Reshaping an antibody Fv against a GNAT family acetyltransferase

The starting design is an antibody Fv set against a GNAT family acetyltransferase from Flavobacteriales.

Target sequence: MPQLIELGNKADMLEQLSIIQQLYPDYTLEIYGDLLDKMIPHNYKQLIVVENGITMGLAGFWIGTKLWCGKYLEMDNVVVHEDFRSKGIGSIMTNYLNQKAIDENCNMIALDAYTTNFGAQKFYMNHGFVPKGFHFVKYLK

Starting design: VH: EVQLVESGGGLVKPGGSLKLSCAASGFKFRERRMSWVRQSPEKRLEWVAEVGALSDTTYYPDTLTGRFTISRDNAKNTLYLEMTSLRSEDTAMYYCASLSRDESYWGQGTLVTVSA VL: DIVMTQSPSSLAVSVGEKVTMSCRSSQSVFNENQEQDLLAWFQQKPGQSPKMLIYWASNRASGVPDRFTGSGSGTDFTLTISSVQAEDLAVYYCKQRRKGITFGGGTKLEIK

Backbone model:
């Protein structure tokens, strides 16, 4: 039976480099660790789904507060191991973090999906998410 | 000095099995993902397996069957490739490699010949 | 799988000439999370294992001479050698890591 484990410290998160590299193929342990040092103080944590010593999925999340929505949980760096896709791992993580948000007294749970990622958009709308706006970026380098 | 030394290649009949080894030194082996890449007699390069850094998570190309198994022993700084049900098209030089963003480590290869 | 197609399969040039070779992928190799094209070029001299020349389509790996230039984006990439030297005799491969790892078929560079 898969276990759901929350990771709150750098050392535990570093052990997940392999599945993180599905999202960021060129990250070294050093690059990932340096970014985690900047993220963890701002309430970044990770959820992993593990069975038989294999991480089947990982979802990063932030808990924060904004004037418009109050306290909220934002999902980030969501990935399912490519050999374990179509086994409901994404739903397991999403449902867990939904309950986590409720338990933390969050007013909402949110995420960003790329405009070209129709599969993710469909998946999250099927889980009750609604699109509310666009993420605009301006590259400064 | 980074070194990757492959061993275990040889002549094998079709349907046979072979286990390759790669001894690593000169870098933090556990912290790097490791791969096997083979090169055919026609000089085509093909990635055949990868095992993740810090874990036993394995990856294989969609085009290969479950005939190859990659594993690592971080205590011995050793990478393995177990090959079964070998076919003539598996004849190649097999390289142990670590392929990162801006550098690659490669061994000198071990030759596997599959012939009747 | 993302198929990588290189052209030409071989060419021969004289020392000092400019060489251009092409790599095309069947799908974009751009990774949205890293915002980089995950395309590398490798050089394999006779009797040697491959050596990285270029990463992220256009960045030279450490110790690679300035005459090697990578360019392109998305699905179309070019390796240029501005003034070929005798030691550049090799097969050149492109490689993507956007989805799994695939190599191109190689471009063999011969020196006249």
């Amino acid at each position: 039976m898969p276990q759901l484990i929350e990771l709150g410290n750098k050392a535990d998160m570093l052990e997940q480099l392999s599945i993180i590299q599905q999202l960021y193929p060129d990250y070294t342990l050093e690059i990932y660790g340096d970014l985690l040092d900047k993220m963890i103080p701002h309430n970044y944590k990770q959820l992993i789904v593990v069975e038989n010593g294999i991480t089947m999925g990982l979802a990063g999340f932030w808990i924060g507060t904004k004037l418009w929505c109050g306290k909220y949980l934002e999902m980030d760096n969501v990935v399912v191991h490519e050999d374990f896709r179509s086994k409901g791992i994404g739903s397991i993580m999403t449902n867990y973090l939904n309950q986590k948000a409720i338990d933390e007294n969050c007013n909402m749970i949110a995420l960003d999906a790329y405009t070209t990622n129709f599969g993710a958009q469909k998946f999250y709308m099927n889980h009750g998410f609604v699109p509310k706006g666009f993420h605009f970026v301006k590259y400064l380098k | 000095e980074v070194q990757l030394v492959e061993s275990g290649g040889g002549l094998v009949k079709p349907g046979g099995s072979l286990k390759l080894s790669c001894a690593a030194s000169g870098f933090k082996f556990r912290e790097r993902r490791m791969s096997w890449v083979r090169q055919s007699p026609e000089k085509r390069l093909e990635w055949v397996a990868e095992v993740g850094a810090l874990s036993d998570t394995t990856y294989y190309p969609d085009t290969l069957t479950g005939r190859f198994t990659i594993s690592r022993d971080n205590a011995k700084n050793t990478l393995y490739l177990e090959m079964t049900s070998l076919r003539s098209e598996d004849t190649a030089m097999y390289y142990c490699a670590s392929l990162s963003r801006d550098e690659s480590y490669w061994g000198q290869g071990t030759l596997v010949t599959v012939s009747a | 799988d993302i198929v990588m197609t290189q052209s030409p399969s071989s060419l021969a040039v004289s020392v000092g000439e400019k060489v251009t070779m092409s790599c095309r992928s069947s799908q974009s190799v751009f990774n949205e999370n890293q915002e980089q094209d995950l395309l590398a070029w490798f050089q394999q001299k006779p009797g040697q294992s491959p050596k990285m020349l270029i990463y992220w389509a256009s960045n030279r790996a450490s110790g690679v001479p300035d005459r090697f230039t990578g360019s392109g984006s998305g699905t179309d990439f070019t390796l240029t050698i501005s003034s070929v030297q005798a030691e550049d005799l090799a097969v050149y491969y492109c490689k993507q890591r956007r989805k799994g790892i695939t190599f191109g078929g190689g471009t063999k560079l011969e020196i006249k």

Binder residues are marked VH or VL and numbered sequentially along each chain, not by an antibody scheme. Unmarked residues belong to the target.

VH lies along the target's helices, with a salt bridge from VH Arg30 to Glu15 and hydrogen bonds from VH Arg33 to Gln21 and VH Tyr59 to Ser18. CDR-L1 of VL covers the stretch from Leu23 to Tyr27 and reaches Tyr114 and Tyr139.

All structures and effects here come from a computer model, not from measurement. Each variant is compared with the baseline, the best design up to that point.

1. Problem: What does VL Asn31→Asp do in CDR-L1? Solution: It is strongly disfavored by the calculation. The asparagine hydrogen-bonds to the backbone of Leu23, whereas the variant has no reliable placement on the target. Aspartate is similar in shape but charged and unable to donate a hydrogen bond, which may make it a poor neighbor for a backbone carbonyl.

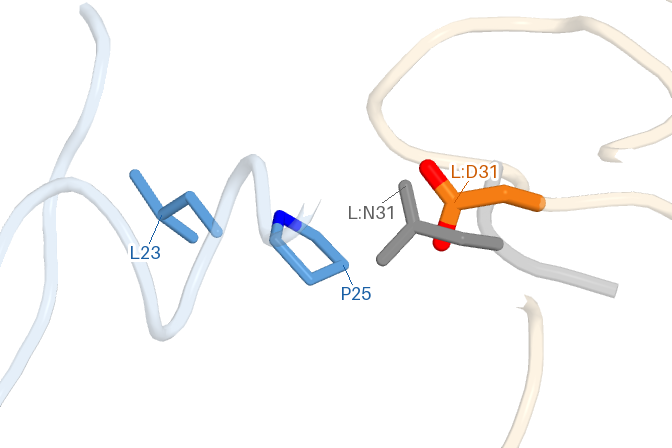
VL Asn31→Asp near Leu23 and Pro25, with the old side chain in gray, the new one in orange and target residues in blue. The close-ups each come from a single predicted structure, whose polar contacts are dashed; some don't hold up in repeat predictions, and the text doesn't count them.

2. Problem: How does VL Gln34→Trp fare in the same loop? Solution: The variant ranks far lower. The glutamine rests against Tyr24, Asp26 and Tyr27 and bonds to both the backbone and side chain of Asp26. With tryptophan the model cannot settle on a pose, perhaps because a rigid ring cannot reproduce the amide's bonding.

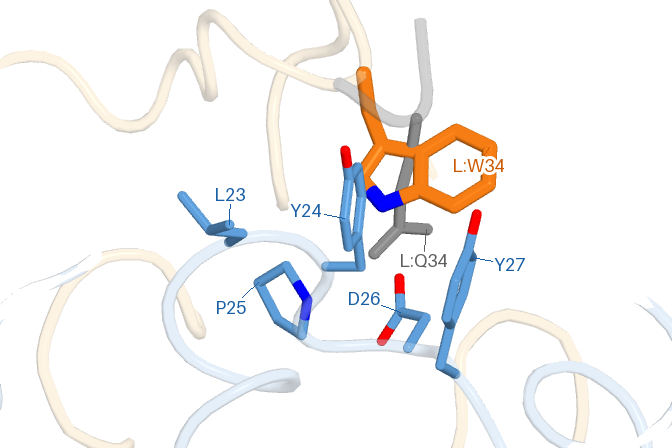
VL Gln34→Trp beside the target stretch from Leu23 to Tyr27.

3. Problem: What comes of VH Leu54→Val / VL Arg97→Ile, in CDR-H2 and CDR-L3? Solution: The pair is predicted to destabilize the complex. VH Val54 keeps the contact with Leu29 and adds Glu15, while VL Ile97 touches Asp26 instead of Pro25. The salt bridge from VH Arg30 disappears, as does some packing on His81 and Glu82. Those losses may be the cost, but neither substitution can be singled out.

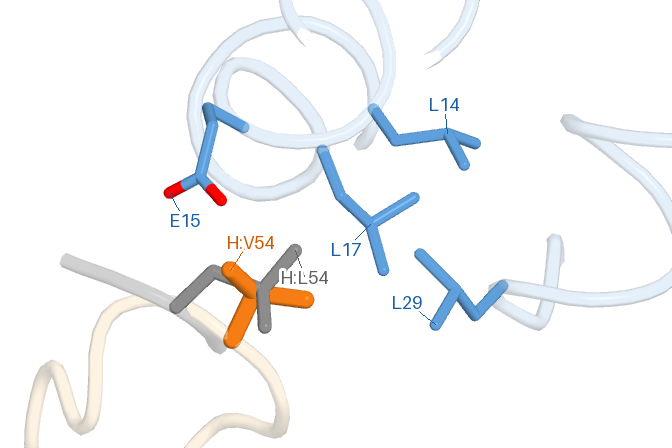
VH Leu54→Val with Leu14, Glu15, Leu17 and Leu29.

4. Problem: What about VL Asn31→Tyr? Solution: This variant is much less likely to bind, by the model. No dependable pose emerges to replace the one with the Leu23 backbone bond. Together with the aspartate result, this suggests that the site needs a side chain that is both compact and a neutral hydrogen-bond donor.

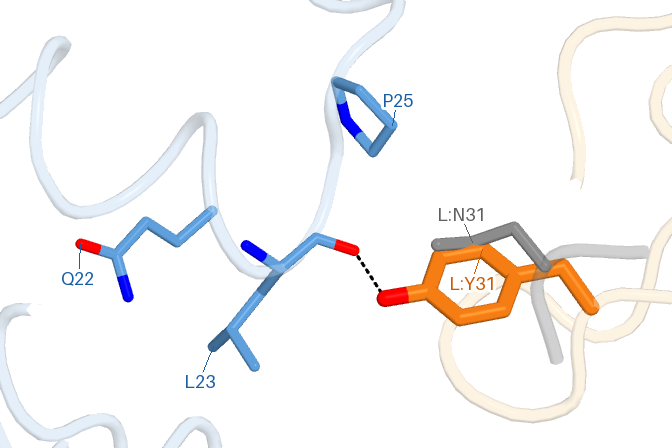
VL Asn31→Tyr next to Gln22, Leu23 and Pro25.

5. Problem: What is the effect of VH Tyr59→Phe / VL Asn33→Ser, in CDR-H2 and CDR-L1? Solution: The variant ranks lower. Without the hydroxyl, VH Phe59 cannot bond to Ser18, and it touches Glu82 but no longer His81. The shorter VL Ser33 stays against Tyr24 but gives up bonds to Tyr114 and the Leu23 backbone. Lost polar contacts at either site could account for the drop.

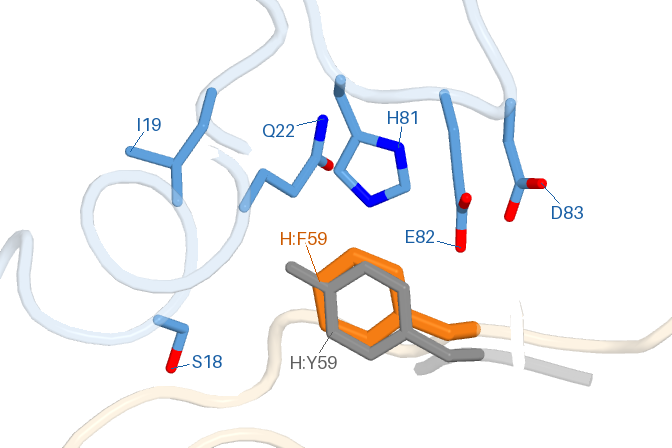
VH Tyr59→Phe with Ser18, Gln22, His81 and Glu82 among its neighbors.

6. Problem: How does CDR-H2 respond to VH Gly52→Thr / VH Thr57→Arg? Solution: The pair is favored by the calculation and becomes the baseline. VH Thr52 only grazes Ser18 and Gln21. Where VH Thr57 simply leaned on His81, the arginine bonds to Gln22 and His81 and forms a salt bridge with Glu82. VH Asp56 now bonds to Ser18 and VH Tyr59 switches to Glu82, although VH Arg30 loses its salt bridge. The arginine's reach and charge are a plausible cause, but it is not tested alone.

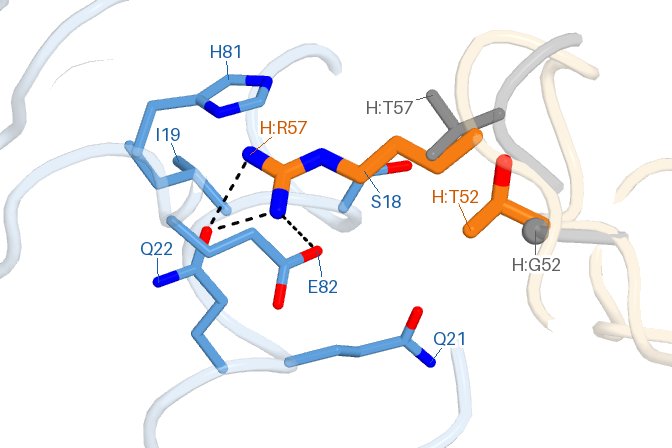
VH Gly52→Thr / VH Thr57→Arg near Ser18, Gln22, His81 and Glu82, with the old binder laid onto the new pose.

7. Problem: What does VH Ala53→Gln do in that loop? Solution: The ranking is essentially unchanged, so the baseline stays. Alanine hardly reaches Leu17, and the longer glutamine settles against it. VL Asn33 regains its bond to the Leu23 backbone while VH Arg33 loses one to the Pro25 backbone, so gains and losses may cancel.

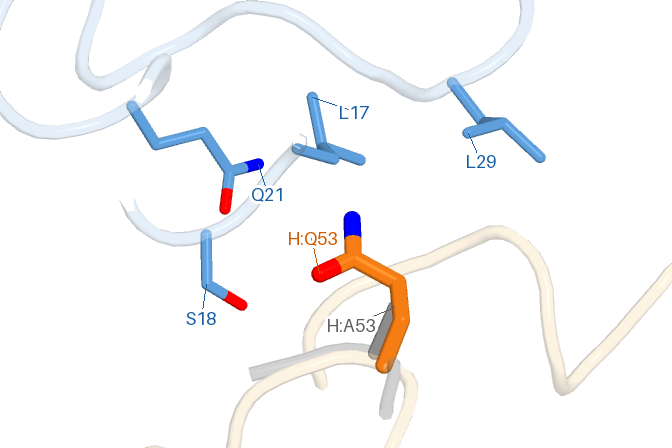
VH Ala53→Gln with Leu17, Ser18, Gln21 and Leu29.

8. Problem: How does VL Arg97→His play out in CDR-L3? Solution: It is predicted to stabilize the complex greatly and is carried forward. The arginine lies against Pro25 and Asp26 without a salt bridge, whereas histidine hydrogen-bonds to Asp26. VL Asn33 also gains bonds to Tyr114 and the Leu23 backbone, though VH Arg101 loses some contacts. The compact ring may present a donor at a better distance and let CDR-L1 seat more closely.

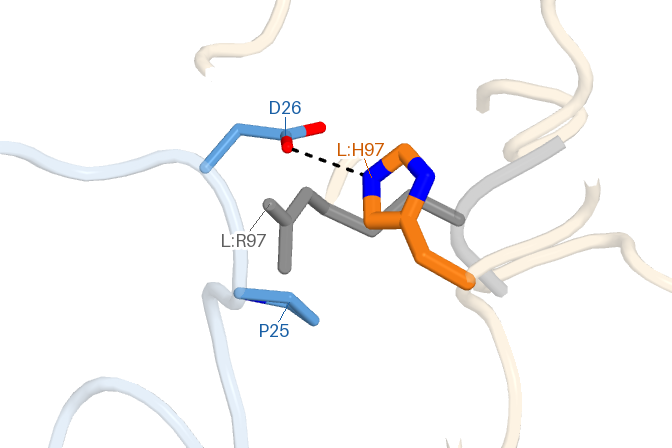
VL Arg97→His beside Pro25 and Asp26.

9. Problem: What follows from VH Arg57→Ser / VL Asn33→Leu? Solution: The calculation heavily disfavors this variant. VH Ser57 bonds to His81 but gives up the arginine's links to Gln22 and Glu82. VL Leu33 fits against Leu23, Tyr24 and Tyr114, yet its side chain cannot make the asparagine's hydrogen bonds. Both sites shed polar interactions, and their shares of the decline are unknown.

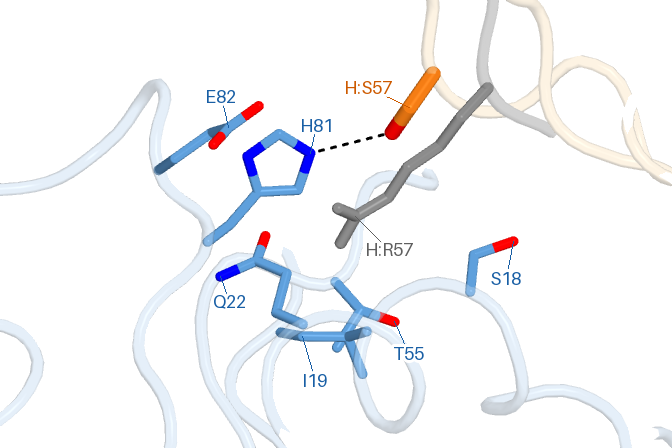
VH Arg57→Ser near Ser18, Gln22, His81 and Glu82.

10. Problem: What happens in CDR-H3 with VH Arg101→Pro? Solution: The variant ranks about level and is not kept. Proline rests on Asp26 as arginine does, and the VL Glu32 backbone picks up a bond to Tyr114. Although an acid is close by, the positive charge at this position seems to contribute little.

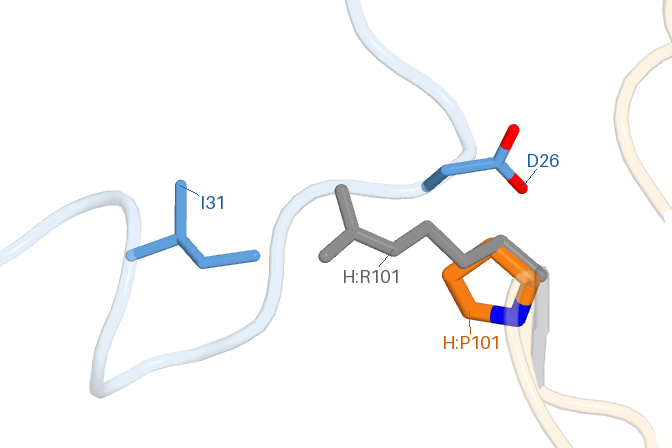
VH Arg101→Pro with Asp26 and Ile31.

11. Problem: How does VH Arg33→Phe affect CDR-H1? Solution: By the model, binding becomes far less likely. The arginine bonds to Gln21 and the Pro25 backbone, while phenylalanine merely lies against Asp26. VL Asn33 also loses its bond to Tyr114. A ring with no donor appears ill suited to this polar spot, despite new bonds elsewhere.

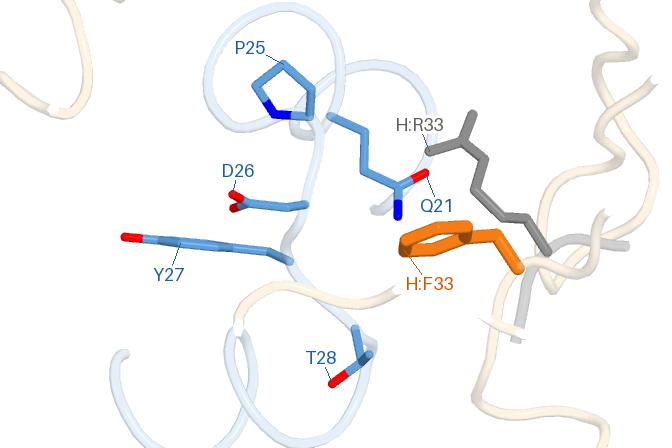
VH Arg33→Phe near Gln21, Pro25 and Asp26.

12. Problem: And VH Arg33→Gly / VH Arg57→Lys? Solution: The pair is predicted to destabilize the complex severely. VH Gly33 makes no lasting contact with the target. VH Lys57 preserves the Glu82 salt bridge, but not the Gln22 bond or the packing on Ser18, Ile19 and His81. Keeping that charge is not enough here, though either substitution could be responsible.

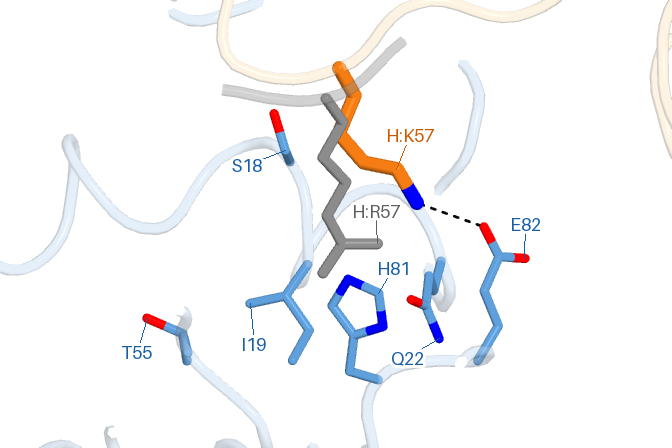
VH Arg57→Lys with Ser18, Ile19, Gln22, His81 and Glu82.

13. Problem: What does VH Arg30→Leu / VH Ala53→Gln do across CDR-H1 and CDR-H2? Solution: The variant ranks higher and takes over as the baseline. Neither old residue holds a consistent contact at this stage. VH Leu30 now nestles against Leu29, and VH Gln53 touches Leu17 and bonds to Gln21. Between them in sequence, VH Glu31 gains bonds to Thr28 and the backbone of Leu29 and Glu30. The glutamine alone was neutral on an earlier baseline, so the gain may come from the leucine's hydrophobic contact or from the combination.

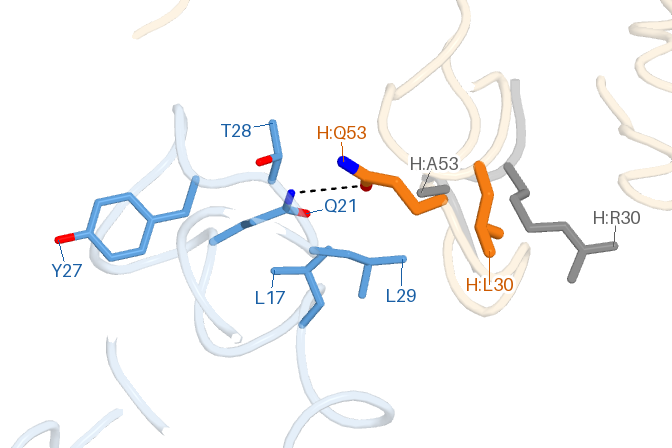
VH Arg30→Leu / VH Ala53→Gln with Leu17, Gln21, Thr28 and Leu29.

14. Problem: How does VH Arg33→Lys compare? Solution: The calculation has no real preference, and arginine stays. Lysine still lies against Gln21 but bonds to the Pro25 backbone instead, with a few contacts lost elsewhere. Set beside phenylalanine, this suggests that a long, positively charged donor is what the position needs.

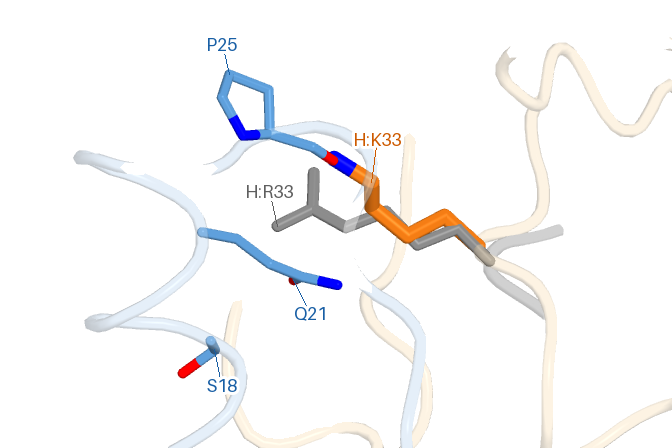
VH Arg33→Lys near Ser18, Gln21 and Pro25.

15. Problem: What is the result of VH Arg33→Glu / VH Arg57→Pro? Solution: The variant ranks far lower and has no trustworthy pose. VH Glu33 reverses the charge beside Gln21, and VH Pro57 could not reach Ser18, Gln22 and Glu82 as arginine does. Proline may also distort CDR-H2, but the effects cannot be separated.

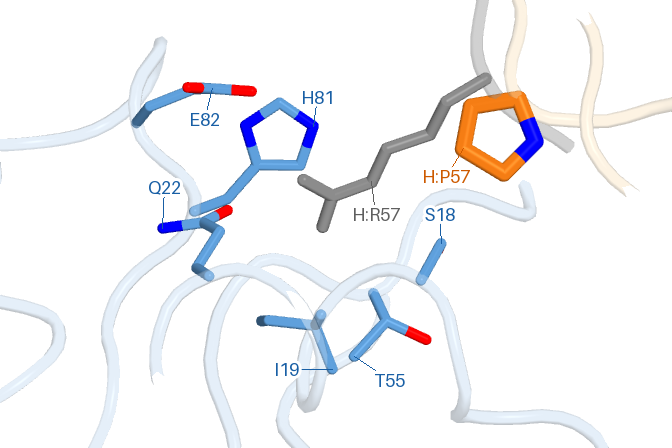
VH Arg57→Pro near Ser18, Gln22, His81 and Glu82, with the variant laid onto the earlier design's pose.

The best design overall is variant 13, which carries VH Arg30→Leu / VH Gly52→Thr / VH Ala53→Gln / VH Thr57→Arg / VL Arg97→His. It ranks far above the start, and the model is confident in its interface.

Final design: VH: EVQLVESGGGLVKPGGSLKLSCAASGFKFLERRMSWVRQSPEKRLEWVAEVTQLSDRTYYPDTLTGRFTISRDNAKNTLYLEMTSLRSEDTAMYYCASLSRDESYWGQGTLVTVSA VL: DIVMTQSPSSLAVSVGEKVTMSCRSSQSVFNENQEQDLLAWFQQKPGQSPKMLIYWASNRASGVPDRFTGSGSGTDFTLTISSVQAEDLAVYYCKQHRKGITFGGGTKLEIK

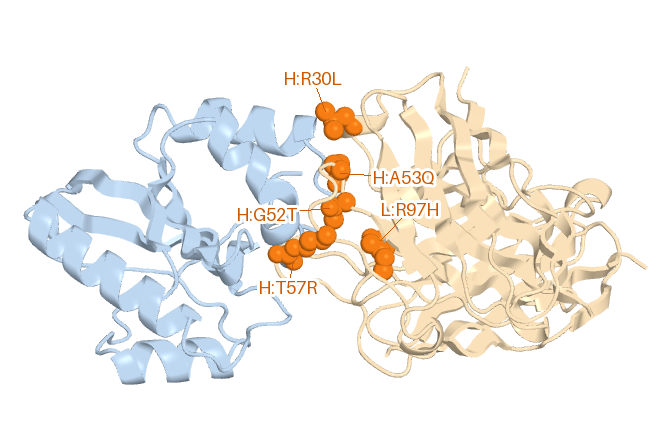
The final complex, with the target in pale blue, the binder in pale orange and side chains that differ from the start as orange spheres.

The predictions favor a largely polar grip on the stretch from Leu23 to Asp26. That means amides at VL Asn31 and VL Gln34, probably also VL Asn33, and a compact donor, VL His97, facing Asp26. Near Gln21 they favor arginine or lysine at VH position 33, while VH position 101 accepts either arginine or proline.

On evidence from paired substitutions, they also favor VH Arg57 spanning Ser18, Gln22 and Glu82, with VH Tyr59 alongside, and VH Leu30 on Leu29 together with VH Gln53. They argue against an acid at VL position 31, aromatic rings at VL positions 31 and 34 or VH position 33, and, more tentatively, trading the hydrogen bonds of VL Asn33 for packing alone.